# Shaping a nanobody against a four-helix bundle

A tryptophan near the start of the target chain offers its broad indole ring to the binder, on a helical surface that mixes greasy and charged side chains. The target is a four-helix bundle protein from Planctomycetota, and the binder is a nanobody.

Target sequence: MPDMTWWETEEMAVYISKTEAALDDWTMSNSQMRLEQNAVNRTAKKINKILSQTTEPEKKVFLVHLAGRIEGLRQHLTERLKRDIPRQGVAPE

Starting nanobody: EVQLVESGGGLVQAGESLRLSCAASGSISKILLAGWYRQPPGKQREGVAAIEDEGFTLYAESVKGRFAISKANAKNTVYLQMNSLRPEDTAVYYCKVYDLSSFYWGQGTQVTVSS

Co-folded model of the target and the binder:
């Protein structure tokens, strides 16, 4: 029987890595970061749902790792938006 | 243009080992996720092993403890060590690599395990 969670886990790992790279490279505008907060929250919920359904220890370790990375993204986005540091755009002033 | 070249497949007897390699050519950026997939005869392609950019791994339950994925970032190469092979491991094995811009599939390498 195909493991439907394999493809979901792959998608989430790729999402996390791409988003980390975009924040590290300062290629994400403030409006994009606000949208990404929603996507990060949705991804975190999906990780937790799959984790609650998972009994395999190695898969749990991998999912917990992704959960830690997604929490780091959430914190990074929050800090960037609180500091209001523009890198890619010009403020109206 | 990026191309993935698999090697290391072949015909072996049950209980033996094989090591697959997947080398990326061309202008590939940072590898975000790499994996091995297999398509057994008459069946759909399924995930076998994956490794993400911090080195954590994921395995299909059917290969856990027998297969090991690794990567050499400096060479843009992904490996699959396959130990204790069984006839049900017979398949075409494909590598898949994600970078910042896209994902890529290899052409596949045949692994055949006779009883």
């Amino acid at each position: 029987m195909p493991d439907m969670t394999w493809w979901e886990t792959e998608e989430m790992a790729v999402y996390i890595s791409k988003t980390e790279a975009a924040l590290d490279d300062w290629t994400m505008s403030n409006s994009q970061m606000r949208l990404e907060q929603n996507a990060v929250n949705r991804t975190a919920k999906k990780i937790n749902k799959i984790l609650s359904q998972t009994t395999e220890p190695e898969k749990k370790v991998f999912l917990v790792h992704l959960a830690g990375r997604i929490e780091g993204l959430r914190q990074h986005l929050t800090e960037r938006l609180k500091r209001d540091i523009p890198r890619q755009g010009v403020a109206p002033e | 243009e990026v191309q993935l070249v698999e090697s290391g497949g072949g015909l072996v007897q049950a209980g033996e080992s094989l090591r697959l390699s997947c080398a990326a050519s061309g202008s590939i950026s940072k590898i975000l996720l790499a994996g091995w997939y297999r398509q057994p005869p008459g069946k759909q392609r399924e995930g076998v092993a994956a490794i993400e950019d911090e080195g954590f791994t994921l395995y299909a339950e059917s290969v856990k403890g027998r297969f090991a994925i690794s990567k050499a970032n400096a060479k843009n190469t992904v490996y699959l060590q396959m130990n204790s092979l069984r006839p049900e491991d017979t398949a075409v094995y494909y590598c898949k690599v994600y970078d910042l811009s896209s994902f890529y599939w290899g052409q596949g390498t045949q692994v055949t395990v006779s009883s």

All structures and binding effects here are model predictions, and experiments might show something different. Residues are numbered sequentially along each chain, without an antibody numbering scheme. Each variant mutates the nanobody and is compared with the baseline, the best design so far.

## 1. F56K

The binder's Phe56, in CDR2, rests against target Val61, Phe62 and His65. With lysine there, the variant is predicted to bind far worse. No reliable pose emerges, probably because a flexible, charged chain replaces a ring on a largely nonpolar patch.

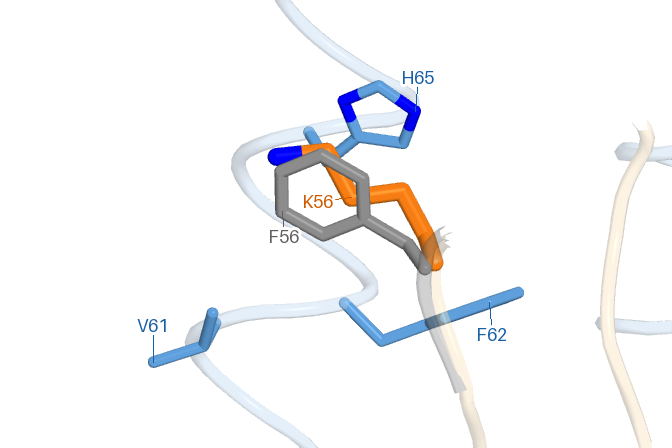
F56K laid onto the baseline pose near Val61, Phe62 and His65, with the old side chain gray, the new one orange and target residues blue. In every panel, a dashed line is a polar contact in that particular model; the text goes by what most predictions agree on, which may be fewer bonds.

## 2. L58M

Also in CDR2, Leu58 touches target Trp6, Lys59 and Phe62. Methionine leaves predicted binding about the same. It keeps both aromatic partners and trades Lys59 for Thr9, apparently an even exchange. The baseline stays.

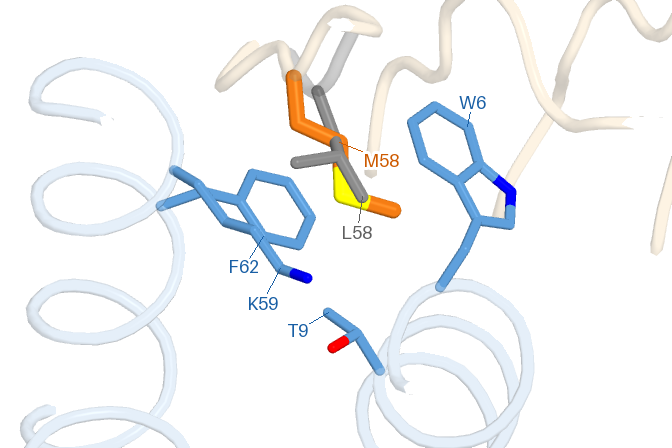
L58M with target Trp6, Thr9, Lys59 and Phe62.

## 3. E52Y

CDR2's Glu52 lies against target Phe62 and His65, hydrogen-bonds to that histidine and forms a salt bridge with Arg69. Tyrosine is predicted to bind more weakly. It touches target Ala13 and Phe62 but gives up those polar bonds, and binder Asp53 loses its own bridge to Arg69. Contacts shift in CDR1 and CDR3 too, suggesting that the bulky ring disturbs the fit.

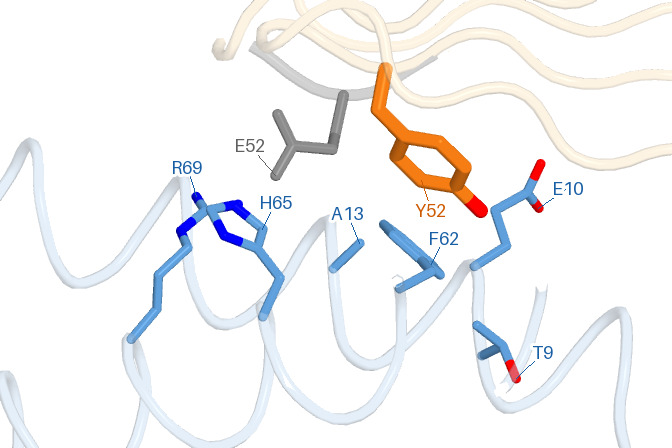
E52Y with target Ala13, Phe62, His65 and Arg69.

## 4. L58K

Lysine replaces binder Leu58 beside target Trp6, Lys59 and Phe62. The result is a predicted loss. Lysine still touches both rings and adds hydrogen bonds to Thr9 and the Trp6 backbone, while binder Ala50 leaves Trp6 and Phe56 leaves Val61. The new bonds may not repay the cost of partly burying an amino group.

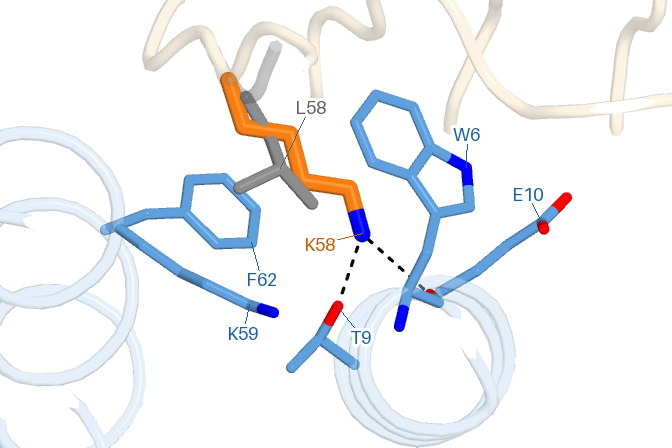
L58K with target Trp6, Thr9, Lys59 and Phe62.

## 5. K96F

In CDR3, Lys96 forms a salt bridge with target Glu10. Phenylalanine brings a large predicted loss, and the complex has no dependable pose. A likely cause is that the carboxylate now faces a nonpolar ring in place of its counter-charge.

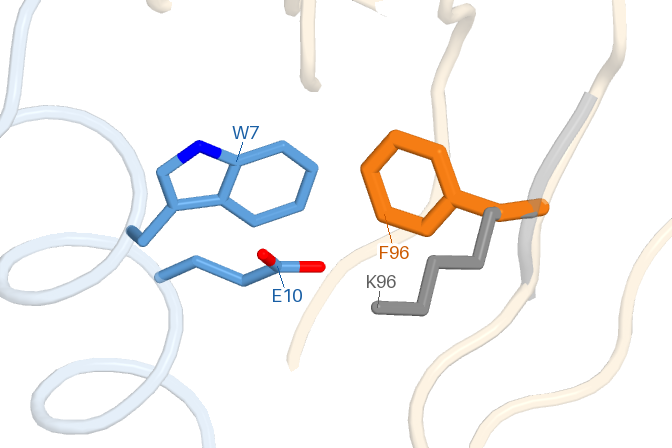
K96F laid onto the baseline pose near target Trp7 and Glu10.

## 6. L58R

Binder Leu58, with its contacts to target Trp6, Lys59 and Phe62, now becomes arginine. This variant is predicted to bind better and becomes the baseline. Arginine lies against Trp6 and Phe62 and hydrogen-bonds to Thr9 and the Trp6 backbone. In the binder's framework, Lys64 gains a salt bridge to target Glu58 and Trp105 reaches Trp7, though CDR2's Asp53 loses its bridge to Arg69.

Lysine makes the same direct contacts, so these alone cannot explain the difference. Arginine's flat guanidinium group, with its spread-out charge, may sit better beside aromatic rings.

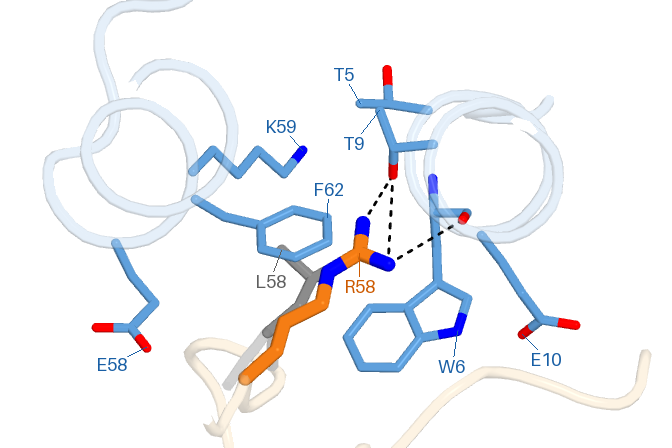
L58R with target Trp6, Thr9, Glu58, Lys59 and Phe62.

## 7. F56L

In the new baseline, binder Phe56 contacts target Phe62 and His65. Leucine is predicted to bind much more weakly, with no convincing placement on the target. Hydrophobicity alone seems insufficient, perhaps because a branched chain cannot reproduce a flat aromatic face.

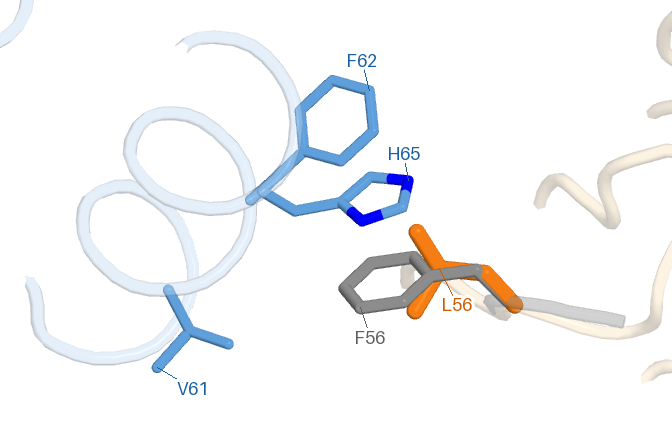
F56L laid onto the baseline pose near target Val61, Phe62 and His65.

## 8. L33T

CDR1's Leu33 sits against target Glu10 and Val14. Changing it to threonine gives a large predicted loss and an uncertain pose. The shorter, more polar side chain probably leaves Val14 poorly covered.

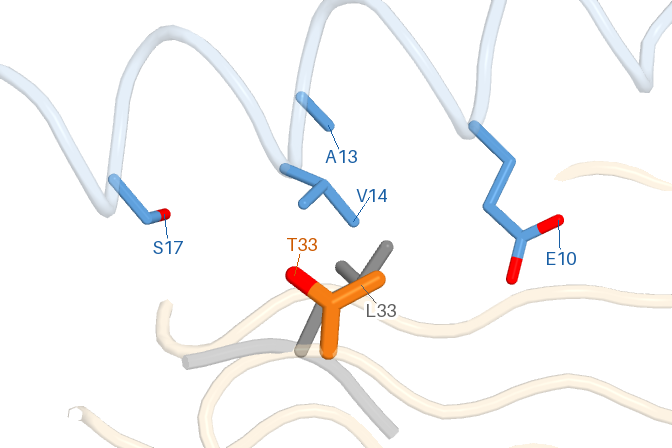
L33T with target Glu10, Ala13, Val14 and Ser17.

## 9. F56Y

Tyrosine adds just a hydroxyl to binder Phe56, the ring against target Phe62 and His65. The variant is predicted to bind far worse, and its position on the target is unresolved. The hydroxyl may lack room or a hydrogen-bonding partner, though the contacts cannot settle this.

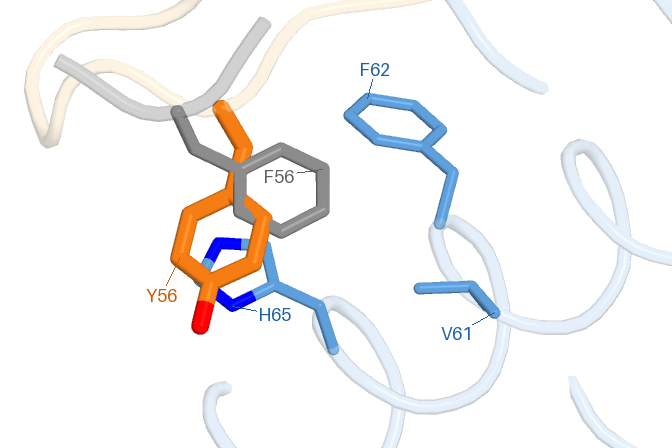
F56Y with target Val61, Phe62 and His65.

## 10. Y98R

CDR3's Tyr98 hydrogen-bonds to target Glu10 and lies against both Glu10 and Val14. With arginine, predicted binding is much weaker and no trustworthy pose remains. A positive charge could suit the glutamate, but it probably cannot replace a ring that covers the valine while positioning a hydroxyl.

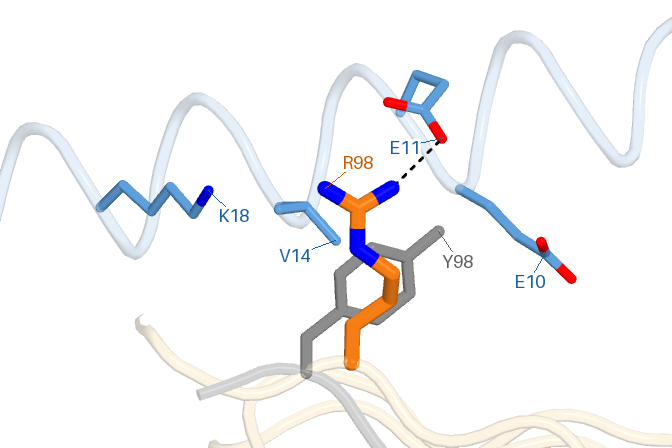
Y98R with target Glu10, Glu11, Val14 and Lys18.

## 11. F56G

Glycine removes the binder's Phe56 side chain from target Phe62 and His65 altogether. A large predicted loss follows, without a credible pose. The mutation presumably leaves a gap and may also loosen CDR2.

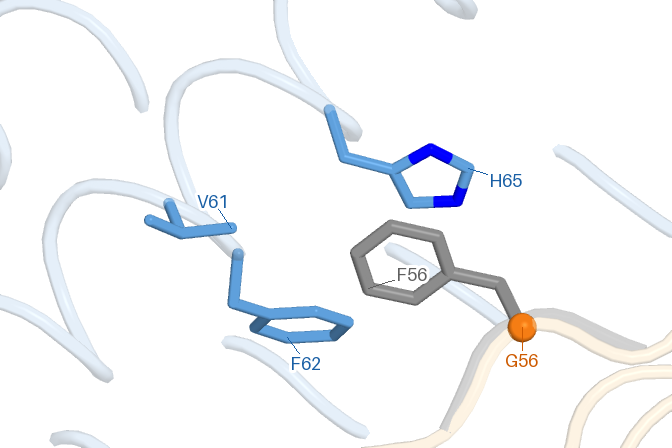
F56G laid onto the baseline pose near target Val61, Phe62 and His65.

## 12. R58E

Glutamate reverses the charge of binder Arg58, which touches target Trp6 and Phe62 and hydrogen-bonds to Thr9 and the Trp6 backbone. The variant is predicted to bind far more weakly and finds no clear pose. A carboxylate cannot donate hydrogen bonds as arginine does, and acidic target residues nearby may repel it.

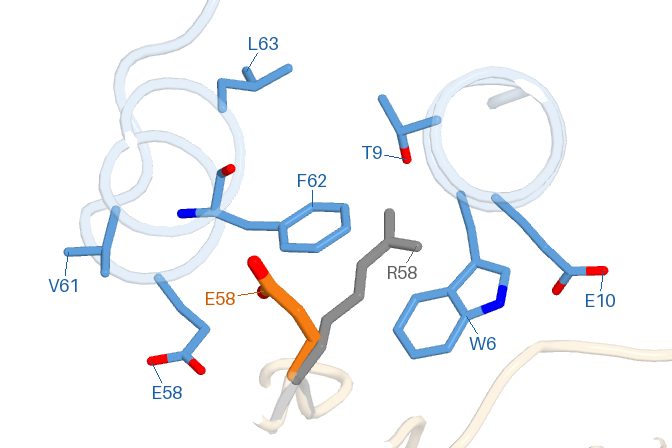
R58E laid onto the baseline pose near target Trp6, Thr9, Glu10, Glu58 and Phe62.

## 13. E54D

CDR2's Glu54 has no lasting contact with the target in this baseline. Shortening it to aspartate is a predicted gain, and the mutation joins L58R in the baseline. Asp54 forms a salt bridge with target Arg69, while neighbouring Asp53 regains its bridge to Arg69 and hydrogen-bonds to Ser17. With the charge unchanged, the benefit probably comes from better placement of the carboxylate.

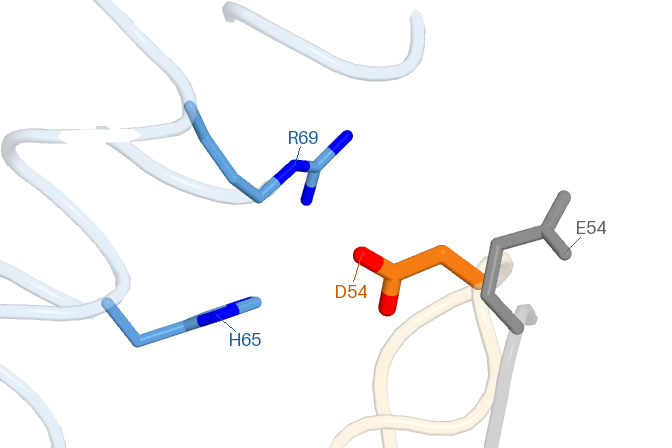
E54D with target His65 and Arg69.

## 14. F56L

Leucine is tried at binder position 56 with Asp54 now present, again replacing the ring against target Phe62 and His65. It is predicted to bind far worse here too, and the pose is unreliable. The added salt bridges apparently cannot make up for the ring.

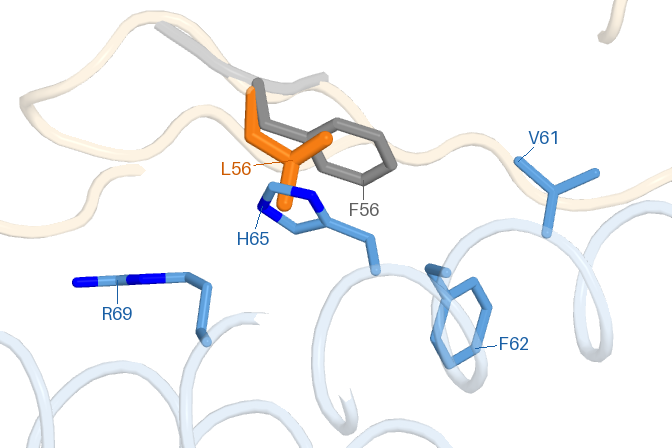
F56L laid onto the baseline pose near target Val61, Phe62, His65 and Arg69.

## 15. R58L

Binder Arg58 now touches target Trp6, Thr9 and Phe62, with hydrogen bonds to the backbones of the first two and to the Thr9 side chain. Restoring leucine causes a large predicted loss. Leucine contacts target Trp6, Glu58 and Phe62 but makes none of those bonds, and binder Asp53 loses Arg69. The improved interface seems to rely on arginine's anchoring.

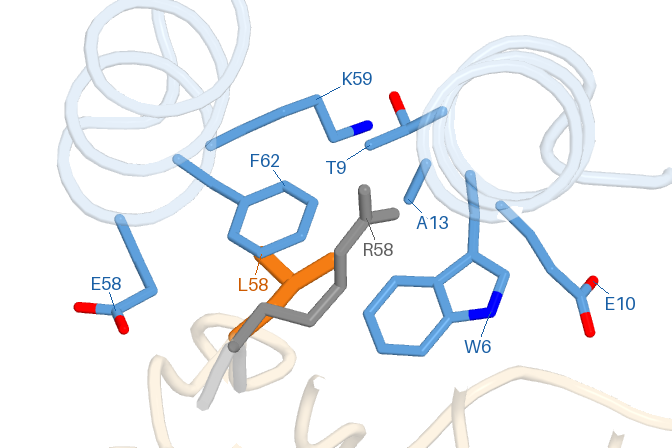
R58L with target Trp6, Thr9, Glu58 and Phe62.

## 16. R58M

Methionine offers a long, uncharged replacement for binder Arg58 and its contacts with target Trp6, Thr9 and Phe62. It is predicted to bind much worse. It still touches both rings but makes no hydrogen bonds. As earlier, methionine behaves like leucine, suggesting that nonpolar packing supplies only part of what arginine offers.

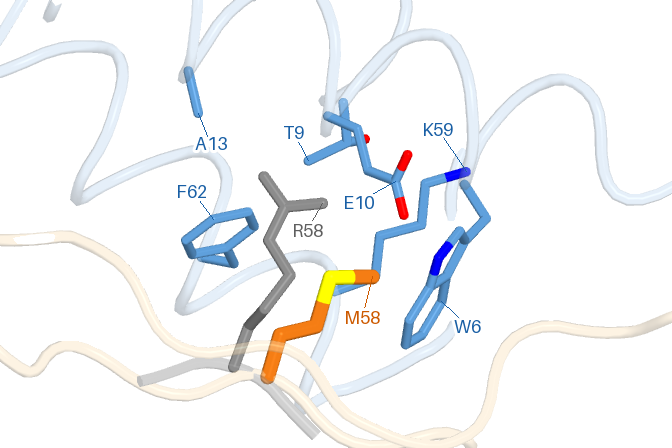
R58M with target Trp6, Thr9 and Phe62.

## 17. E52L

Binder Glu52 hydrogen-bonds to target His65 and forms a salt bridge with Arg69. With leucine instead, the variant is predicted to bind more tightly and becomes the baseline. Leu52 nestles against target Ala13 and Phe62, and binder Tyr98 gains a hydrogen bond to Glu11, although Arg58 loses some contact with Thr9.

Tyrosine reaches the same residues as Leu52 yet is a predicted loss. Leucine may fit the space better, and Asp54 may now make Glu52's charge dispensable. Because the baselines differ, these explanations cannot be separated.

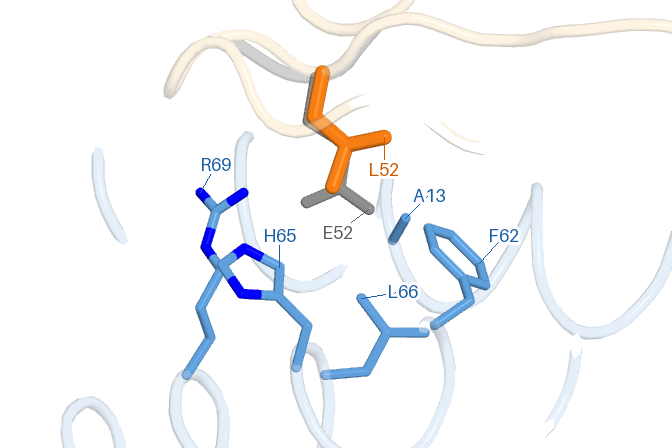
E52L with target Ala13, Phe62, His65 and Arg69.

## The resulting design

The best design carries E52L, E54D and L58R, all in CDR2. It is predicted to bind far better than the starting nanobody, with a confidently modelled interface.

Final nanobody: EVQLVESGGGLVQAGESLRLSCAASGSISKILLAGWYRQPPGKQREGVAAILDDGFTRYAESVKGRFAISKANAKNTVYLQMNSLRPEDTAVYYCKVYDLSSFYWGQGTQVTVSS

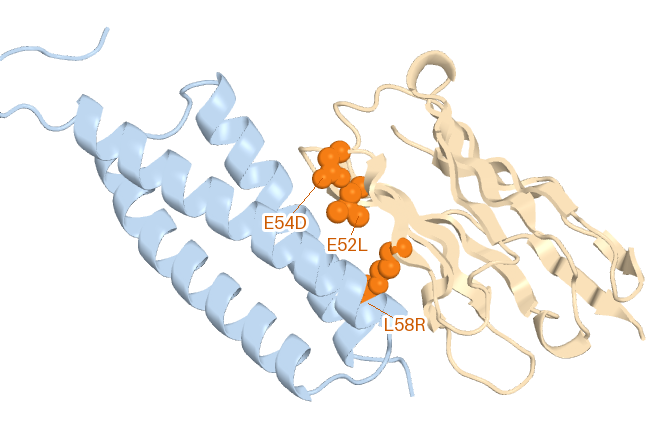
The final complex, with the target pale blue, the binder pale orange and the changed side chains as orange spheres.

## What this target wants

Around target Phe62, the predictions favor closely fitted side chains. Binder position 56 needs phenylalanine against Val61, Phe62 and His65, as lysine, leucine, tyrosine and glycine all bring large predicted losses. Position 58 favors arginine, which combines contact with target Trp6 and Phe62 with hydrogen bonds to Thr9 and the Trp6 backbone. Lysine, nonpolar chains and glutamate are poor substitutes.

At target Arg69, the predictions favor a short acid at binder position 54, alongside Asp53. With that pair present, leucine at 52 suits target Ala13 and Phe62.

At target Glu10 and Val14, they favor keeping the binder's Lys96 for charge, Leu33 for nonpolar cover and Tyr98 for both packing and hydrogen bonding. Avoid removing that counter-charge, swapping the leucine for a small polar residue, or trading the ring for charge alone.